# A minibinder against an SRPBCC family protein from a Planctomycetaceae bacterium

The target is an SRPBCC family protein, a fold often built around a cavity for nonpolar ligands. The binder is an 81-residue helical minibinder.

Target sequence: MEEQVLTVKASPERVYAFFSRPEQLSQAMASIEHCELLPGGKVRWVLEEKVDQGIRFRGDYIVAYDGDGAEHVSWRSVEGNMRNDGDVWIKSLPGGGSEVRYRESVEPELPITPLMARLIKPLVARELRREIIQFLERVRDHLSN

Starting binder sequence: SDDDDDEELEAAYRALRRKYFGDPDDEITFREFLRKAQRLFREIISALRSDPDSEDFEDRLDLLRLFLRFFAYYMRLLLPF

A model of the two together, with the target as the first chain:
Amino acid sequence: MEEQVLTVKASPERVYAFFSRPEQLSQAMASIEHCELLPGGKVRWVLEEKVDQGIRFRGDYIVAYDGDGAEHVSWRSVEGNMRNDGDVWIKSLPGGGSEVRYRESVEPELPITPLMARLIKPLVARELRREIIQFLERVRDHLSN
Amino acid sequence: SDDDDDEELEAAYRALRRKYFGDPDDEITFREFLRKAQRLFREIISALRSDPDSEDFEDRLDLLRLFLRFFAYYMRLLLPF
Repeated sequence: MEEQVLTVKASPERVYAFFSRPEQLSQAMASIEHCELLPGGKVRWVLEEKVDQGIRFRGDYIVAYDGDGAEHVSWRSVEGNMRNDGDVWIKSLPGGGSEVRYRESVEPELPITPLMARLIKPLVARELRREIIQFLERVRDHLSN
Repeated sequence: SDDDDDEELEAAYRALRRKYFGDPDDEITFREFLRKAQRLFREIISALRSDPDSEDFEDRLDLLRLFLRFFAYYMRLLLPF
């Protein structure tokens, strides 16, 4: 699980729209092949297939999006090969712009033993932190232009 | 944590990939990767448990650490970033 805070020039309304609409989100995400809107606020995320040292990966998972319309967007895992849960909290800043608190937890939905899962958890969290920081730099650029 | 550490770690990952998962030029599916990874994990754990006084114990523990880092590294490929 990783939590970050950033400041953007966009209004809270623009930030809320960005995080609550999958097609806007996908513009800042580099590895998305496509997203599919499903009933009940669900979205299927299909990532580009990646190959590294001859090992092929493709993320394919469903999350349910929810929000209060103004200050909080959340997504919770439904199914797929990754569990991805997160929250965005948005606060208006004096003088304009927004403060955004971003939380994400990503765990592989894998048929591995509990011992193996426990041992990899801190290492996966470290890789997740690196990737989230890079993503949020792109989000800041997008929402501050 | 710079180029020297990354180069050494990358070389270790390539060696692990080749020794336990086959030639990197021969692609494997994620399912096959998981199957081989779980088998290797079980073998390492079994070896550590069966002979904790072995002169090879520290080498086996180092392999476990490398394997866990290797596996976690590849989990980043599932991220939507």

The site poses a mixed chemical problem. Much of it is greasy: the target's Leu110, Leu115, Met116, Leu119, Ile120 and Val124 form a nonpolar stretch, and Ile55 and Phe57 add another patch on its strands. Charged residues are set among them, including the target's Lys50, Asp52, Arg56, Glu127 and Glu131. A binder has to fill the greasy parts while giving the charges suitable partners. The starting design did this mainly with its second and third helices and its C-terminal tail.

Every structure and binding effect described here was computed, not measured. Each design was built from the running best, which changed only when a new design ranked above it.

## 1. Pro24 to Tyr, Gln38 to Phe and Pro80 to Ile

Against the running best, this triple design was predicted to lose heavily on affinity, so the starting design stayed in place. Before the change, the binder's loop residue Pro24 packed on the target's Gln53. Gln38, on helix 2, hydrogen-bonded through its side chain to the backbone of Pro111, and Pro80, in the tail, sat against Met29 and Leu47. The new model was too uncertain to show what replaced these contacts, and the three replacements cannot be separated.

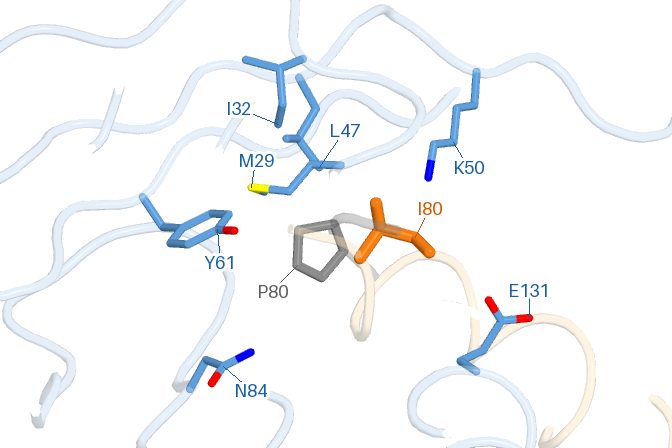
Pro80 to Ile in the binder, with the old side chain in gray, the new one in orange and target residues including Met29, Leu47 and Lys50 in blue. The close-ups each come from a single predicted structure, whose polar contacts are dashed; the description keeps to bonds found in a majority of the models.

## 2. Phe71 to Tyr

The predicted affinity flag for this replacement was up, and Tyr71 was carried forward. Position 71 is on helix 3, where Phe71 had packed on the target's Leu110, Met116 and Ile120. Tyrosine kept the ring and the contacts with Met116 and Ile120 but lost the one with Leu110. No new polar contact appeared for its hydroxyl, so the contacts do not explain the gain.

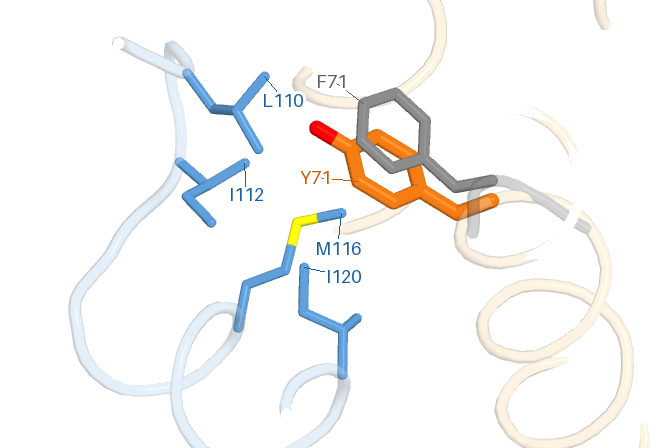
Phe71 to Tyr in the binder, near the target's Leu110, Met116 and Ile120.

## 3. Leu79 to Met

For the target, this replacement had essentially no predicted effect, and the running best was kept. Leu79, near the C-terminus, made a backbone hydrogen bond to the target's Lys50 and packed on Val106, Leu128 and Glu131. Methionine kept all of this except the Val106 contact. Both side chains are nonpolar and similar in size, which probably explains the near tie.

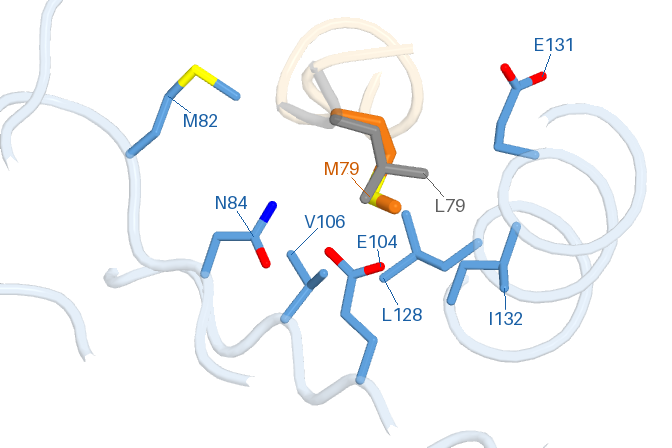
Leu79 to Met in the binder, near the target's Val106, Leu128 and Glu131.

## 4. Arg76 to Gln

Against the running best, the Gln76 design was predicted to lose on affinity by a wide margin, and it was dropped. Arg76, on helix 3, had formed a salt bridge with the target's Asp52. Glutamine packed on the target's Glu127 instead. It is polar but uncharged, so the likely cost was the lost charge pairing in an acidic area.

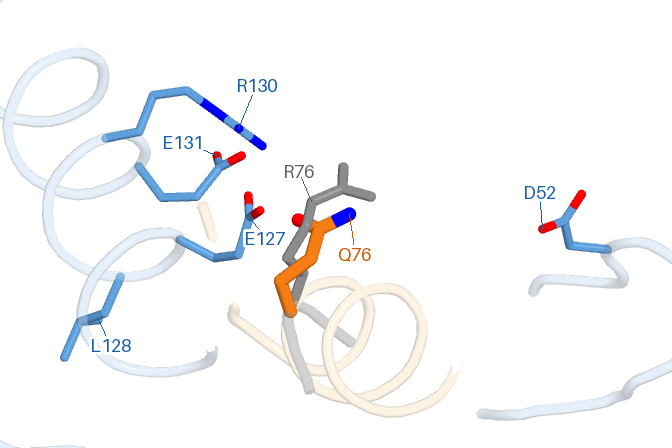
Arg76 to Gln in the binder, near the target's Asp52, Glu127 and Glu131.

## 5. Leu34 to Val

The predicted affinity flag was sharply down, and the running best was unchanged. Leu34, on helix 2, packed on the target's Leu110, and the shorter valine still did. Elsewhere, the binder's Tyr73 lost its hydrogen bond to the target's Asp52. Valine's smaller nonpolar surface may have contributed, but the contacts at position 34 alone do not account for so large a drop.

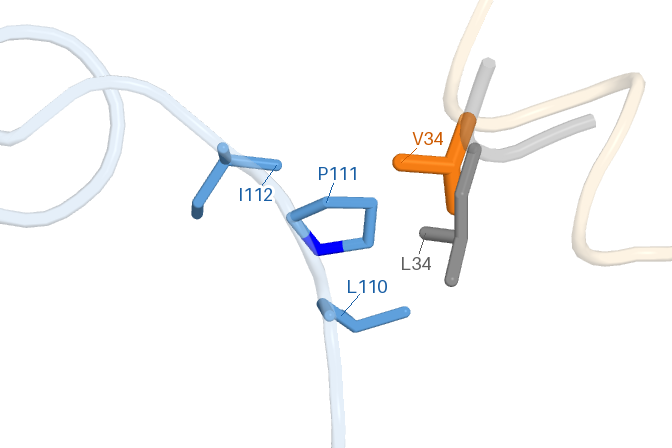
Leu34 to Val in the binder, near the target's Leu110, Pro111 and Ile112.

## 6. Leu78 to Ala

For the target, this replacement was predicted to be strongly unfavorable, and it was not kept. Leu78, on helix 3, had packed on the target's Phe57, Val106 and Pro108. Alanine reached Phe57 and Met82 but lost Val106 and Pro108. The simplest inference is that the small side chain left a nonpolar pocket underfilled.

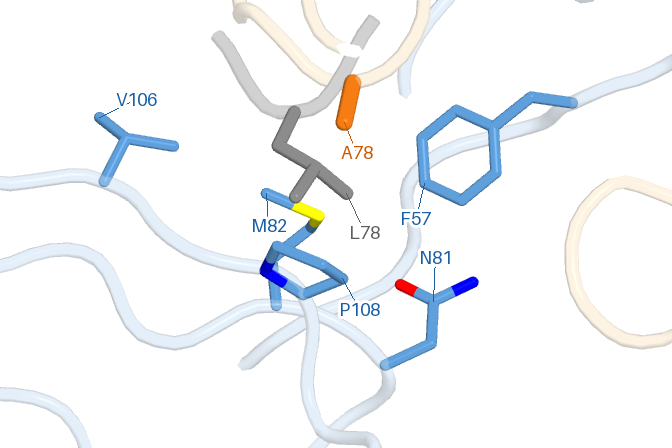
Leu78 to Ala in the binder, near the target's Phe57, Met82, Val106 and Pro108.

## 7. Glu27 to Asp, Tyr71 to Trp and Met75 to Glu

Against the running best, this triple design was predicted to lose on affinity by a large margin, so Tyr71 stayed. Asp27, in a loop, kept the salt bridge with the target's Arg56, and Trp71 kept Met116 and Ile120. Glu75, on helix 3, still touched Val124, but it put a charge beside a nonpolar residue. That mismatch is a plausible cause, though the design does not isolate it.

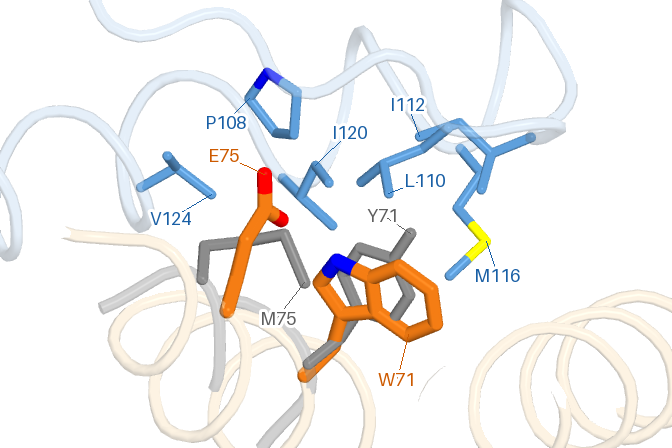
Tyr71 to Trp and Met75 to Glu in the binder, near the target's Met116, Ile120 and Val124.

## 8. Ile28 to Tyr, Phe30 to Trp and Arg76 to Asn

The predicted affinity flag was far down, and the running best held. Ile28 and Phe30 had paired with the target's strand through backbone hydrogen bonds at Gly54 and Arg56, while their side chains packed on Ile55 and Phe57. Arg76 had bridged to Asp52. The new pose was too uncertain to read, so the contacts cannot say which of the three replacements did the damage.

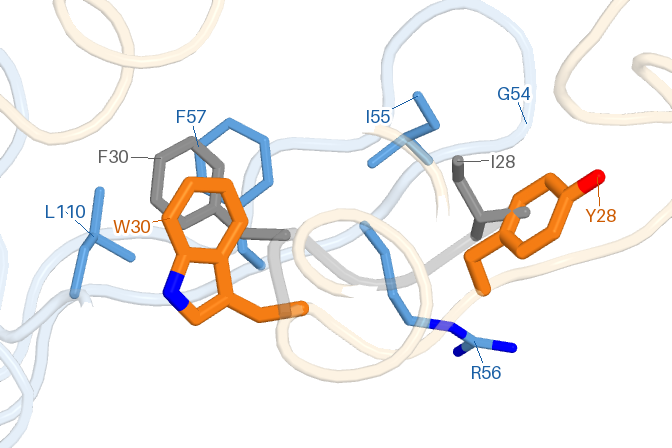
Ile28 to Tyr and Phe30 to Trp in the binder, near the target's Gly54, Ile55, Arg56 and Phe57.

## 9. Phe81 to Met

For the target, this replacement was predicted to be highly unfavorable, and Phe81 was retained. Phe81 is the binder's last residue. Methionine still packed on the target's Glu131, Ile132 and Phe135, but the backbone hydrogen bond to Ser31 gave way to one with Arg138. With the packing partners unchanged, the loss of the aromatic ring is a reasonable, unproven explanation.

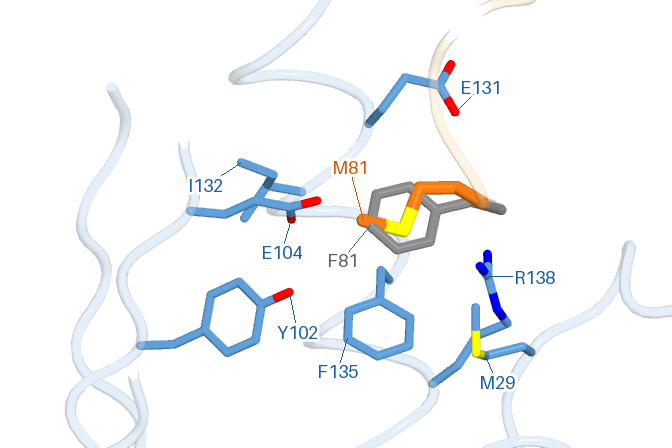
Phe81 to Met in the binder, near the target's Glu131, Ile132, Phe135 and Arg138.

## 10. Arg76 to His

Against the running best, the His76 design was predicted to lose on affinity by a wide margin, and Arg76 remained. The salt bridge with the target's Asp52 disappeared, leaving only slight contact with Lys50, Glu127 and Glu131. Histidine is shorter than arginine and usually mostly uncharged near neutral pH, so it was probably a weak substitute beside these acids.

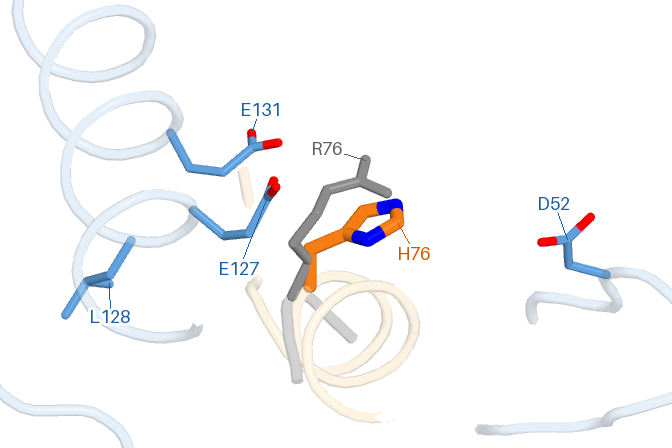
Arg76 to His in the binder, near the target's Asp52, Glu127 and Glu131.

## 11. Phe41 to Val

The predicted affinity flag was strongly down, and the replacement was not carried forward. Phe41, on helix 2, had spanned the target's Leu115, Met116 and Leu119. Valine held only Met116, and the binder's neighboring Phe67 lost its own contact there. Too little nonpolar bulk is the likely reason.

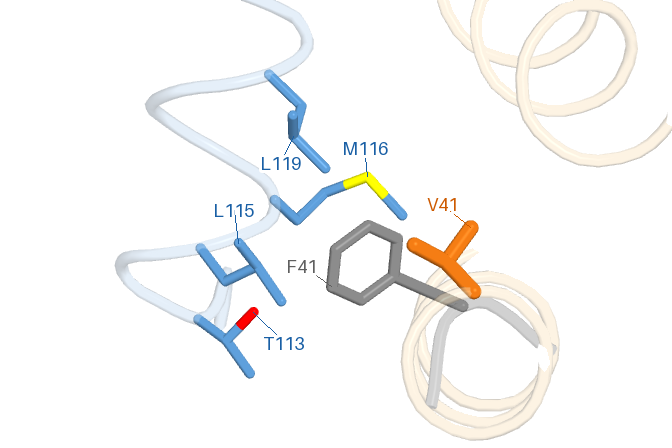
Phe41 to Val in the binder, near the target's Leu115, Met116 and Leu119.

## 12. Leu34 to Glu

For the target, this replacement was predicted to be very unfavorable, and Leu34 was kept. Leu34's packing on the target's Leu110 was reduced to faint contact with Leu110, Pro111 and Ile112. Glutamate is long enough to reach these residues, but its negative charge gains nothing from such nonpolar neighbors.

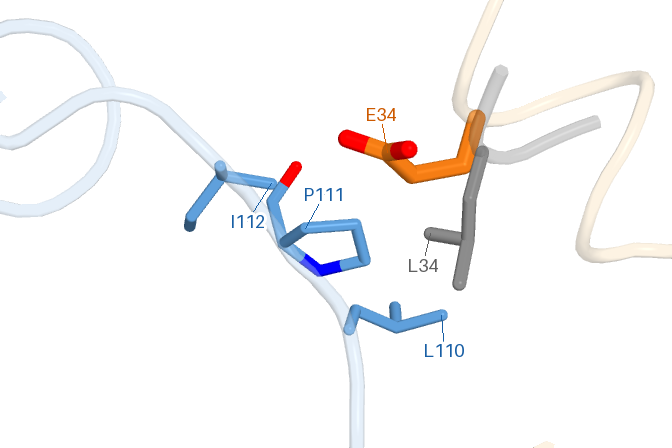
Leu34 to Glu in the binder, near the target's Leu110, Pro111 and Ile112.

## 13. Phe33 to Leu

Against the running best, the Leu33 design was predicted to lose badly on affinity, and it was set aside. Phe33, on helix 2, had packed on the target's Ile55. Leucine is also nonpolar but lacks the ring, which may matter here. The model gave no reliable view of the new contacts, so that remains a guess.

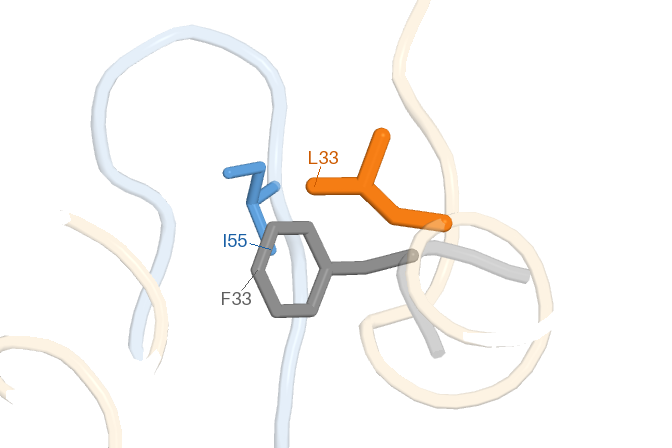
Phe33 to Leu in the binder, near the target's Ile55.

## 14. Phe30 to Glu, Gln38 to Met and Tyr73 to Asn

The predicted affinity flag was far down, and the running best stood. Glu30 lost the packing on the target's Phe57 and the backbone pairing with Arg56. Met38 gave up the hydrogen bond to the backbone of Pro111 but packed more widely, on Pro111, Ile112, Thr113 and Met116. Asn73 lost the hydrogen bond to Asp52, and the binder's Arg76 lost its salt bridge there. Several contacts failed together, so no single replacement can be blamed.

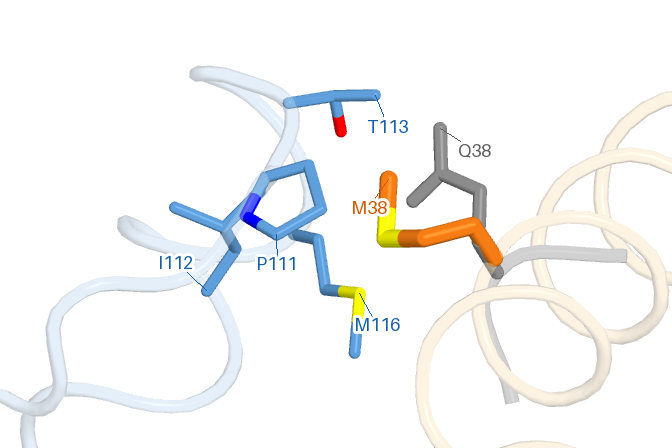
Gln38 to Met in the binder, near the target's Pro111, Ile112, Thr113 and Met116.

## 15. Thr29 to Trp

For the target, this replacement was predicted to be favorable, and Trp29 joined Tyr71 in the running best. Thr29, in the loop before helix 2, had only grazed the target's Arg56. Tryptophan packed on it. A large aromatic surface against the arginine side chain is a likely source of the gain.

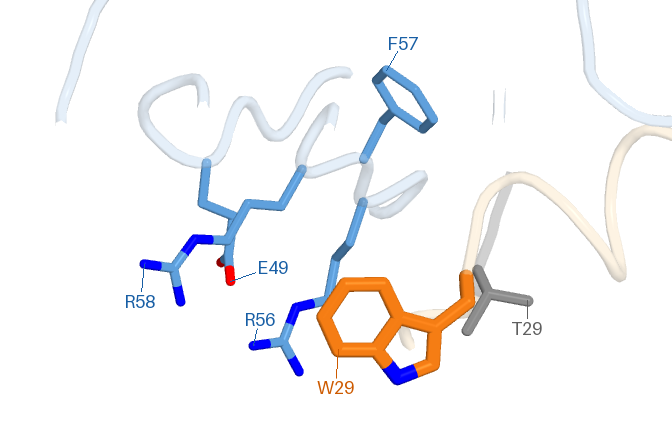
Thr29 to Trp in the binder, near the target's Glu49, Arg56 and Arg58.

## 16. Arg35 to Leu

Against the running best, the Leu35 design was predicted to lose on affinity, and Arg35 was kept. Arg35, on helix 2, had made only light contact with the target's Leu110, while leucine packed on Pro111. The whole pose shifted, however, and the binder's Arg31 lost its salt bridge with the target's Glu109. That lost charge pair may have outweighed the new packing.

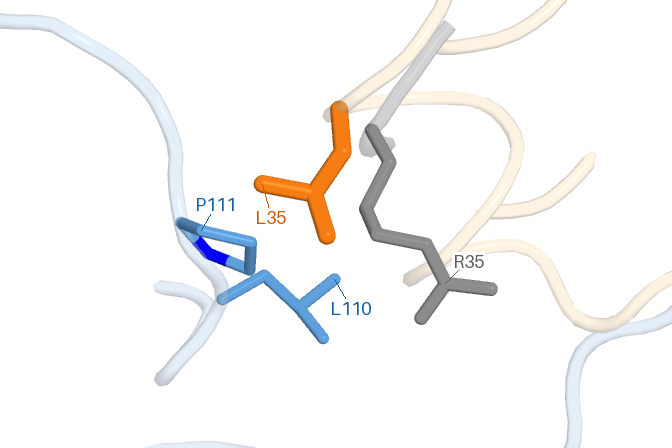
Arg35 to Leu in the binder, near the target's Leu110 and Pro111.

## 17. Glu27 to Tyr

The predicted affinity flag was flat, and the running best did not change. Glu27 had packed on the target's Gly54 and Arg56 and formed a salt bridge with Arg56. Tyrosine gave up the charge pair, kept both packing contacts and added Val51. Its broader aromatic surface may have offset the lost charge.

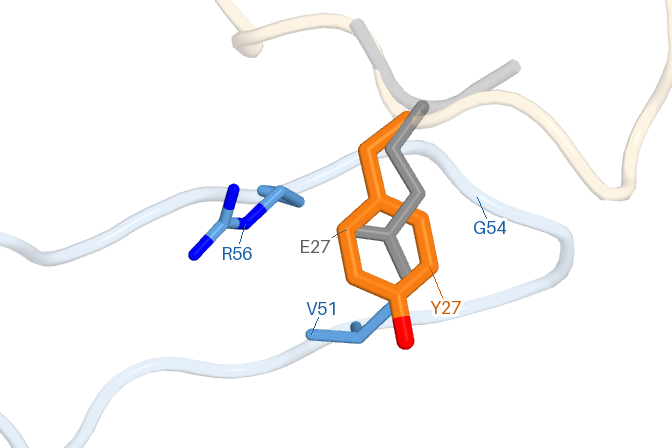
Glu27 to Tyr in the binder, near the target's Val51, Gly54 and Arg56.

## 18. Glu10 to Met, Arg35 to Leu and Tyr74 to Ala

For the target, this combination was predicted to be favorable, and all three replacements were carried forward. Met10, on helix 1, only brushed the target's Gln53, where Glu10 had made no steady contact. Leu35 now packed on Leu110. Ala74 lost a side-chain hydrogen bond to the backbone of Asp52, along with most of Tyr74's packing. Leu35 had ranked worse alone, so the gain belongs to the combination, and the contacts do not show how it arose.

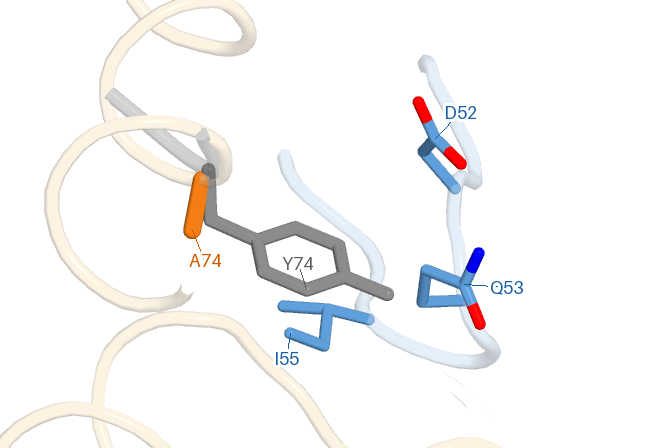
Tyr74 to Ala in the binder, near the target's Asp52, Gln53 and Ile55.

## The best design and what this target wants

The last design was the overall best, and it was predicted to bind far better than the starting design. It carried Met10, Trp29, Leu35, Tyr71 and Ala74.

Best binder sequence: SDDDDDEELMAAYRALRRKYFGDPDDEIWFREFLLKAQRLFREIISALRSDPDSEDFEDRLDLLRLFLRFYAYAMRLLLPF

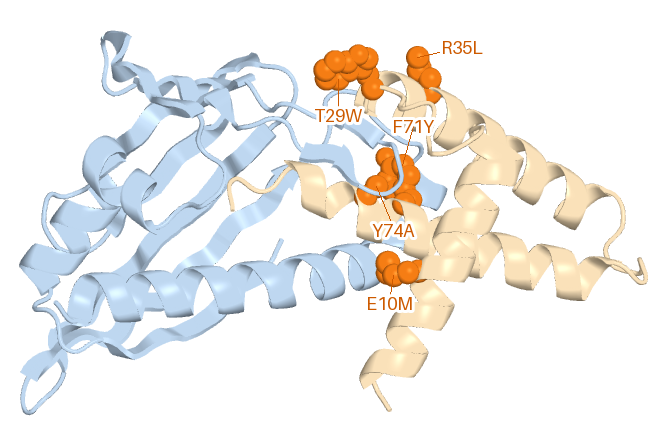
The whole final complex, with the target in pale blue, the binder in pale orange and the changed side chains Met10, Trp29, Leu35, Tyr71 and Ala74 as orange spheres.

The predictions favor a binder that fills the target's nonpolar surface with side chains of the right size. Leucine at 34 and 78 and phenylalanine at 33, 41 and 81 each ranked well above the single replacements tried. At 34, both a shorter nonpolar side chain and a charged one did badly. Position 79 was more forgiving, with leucine and methionine nearly equal.

Charge matters most clearly at position 76. Arginine faces the target's Asp52, and in the best model also Glu131; glutamine and histidine were both much worse, and asparagine failed within a combination. Near the target's Arg56, tryptophan at 29 helped, while glutamate and tyrosine at 27 ranked about the same.

Tyrosine at 71 was favored over phenylalanine, for reasons the contacts leave open. Leucine at 35 is worth keeping only in its tested setting, with Met10 and Ala74. The evidence at 24, 28, 30, 38, 73, 75 and 80 comes only from combinations that did poorly, so keeping the original residues there is the cautious choice, not a proven need.

The main things to avoid are trimming the large nonpolar side chains, putting a negative charge against Leu110 of the target, and removing the positive charge opposite Asp52.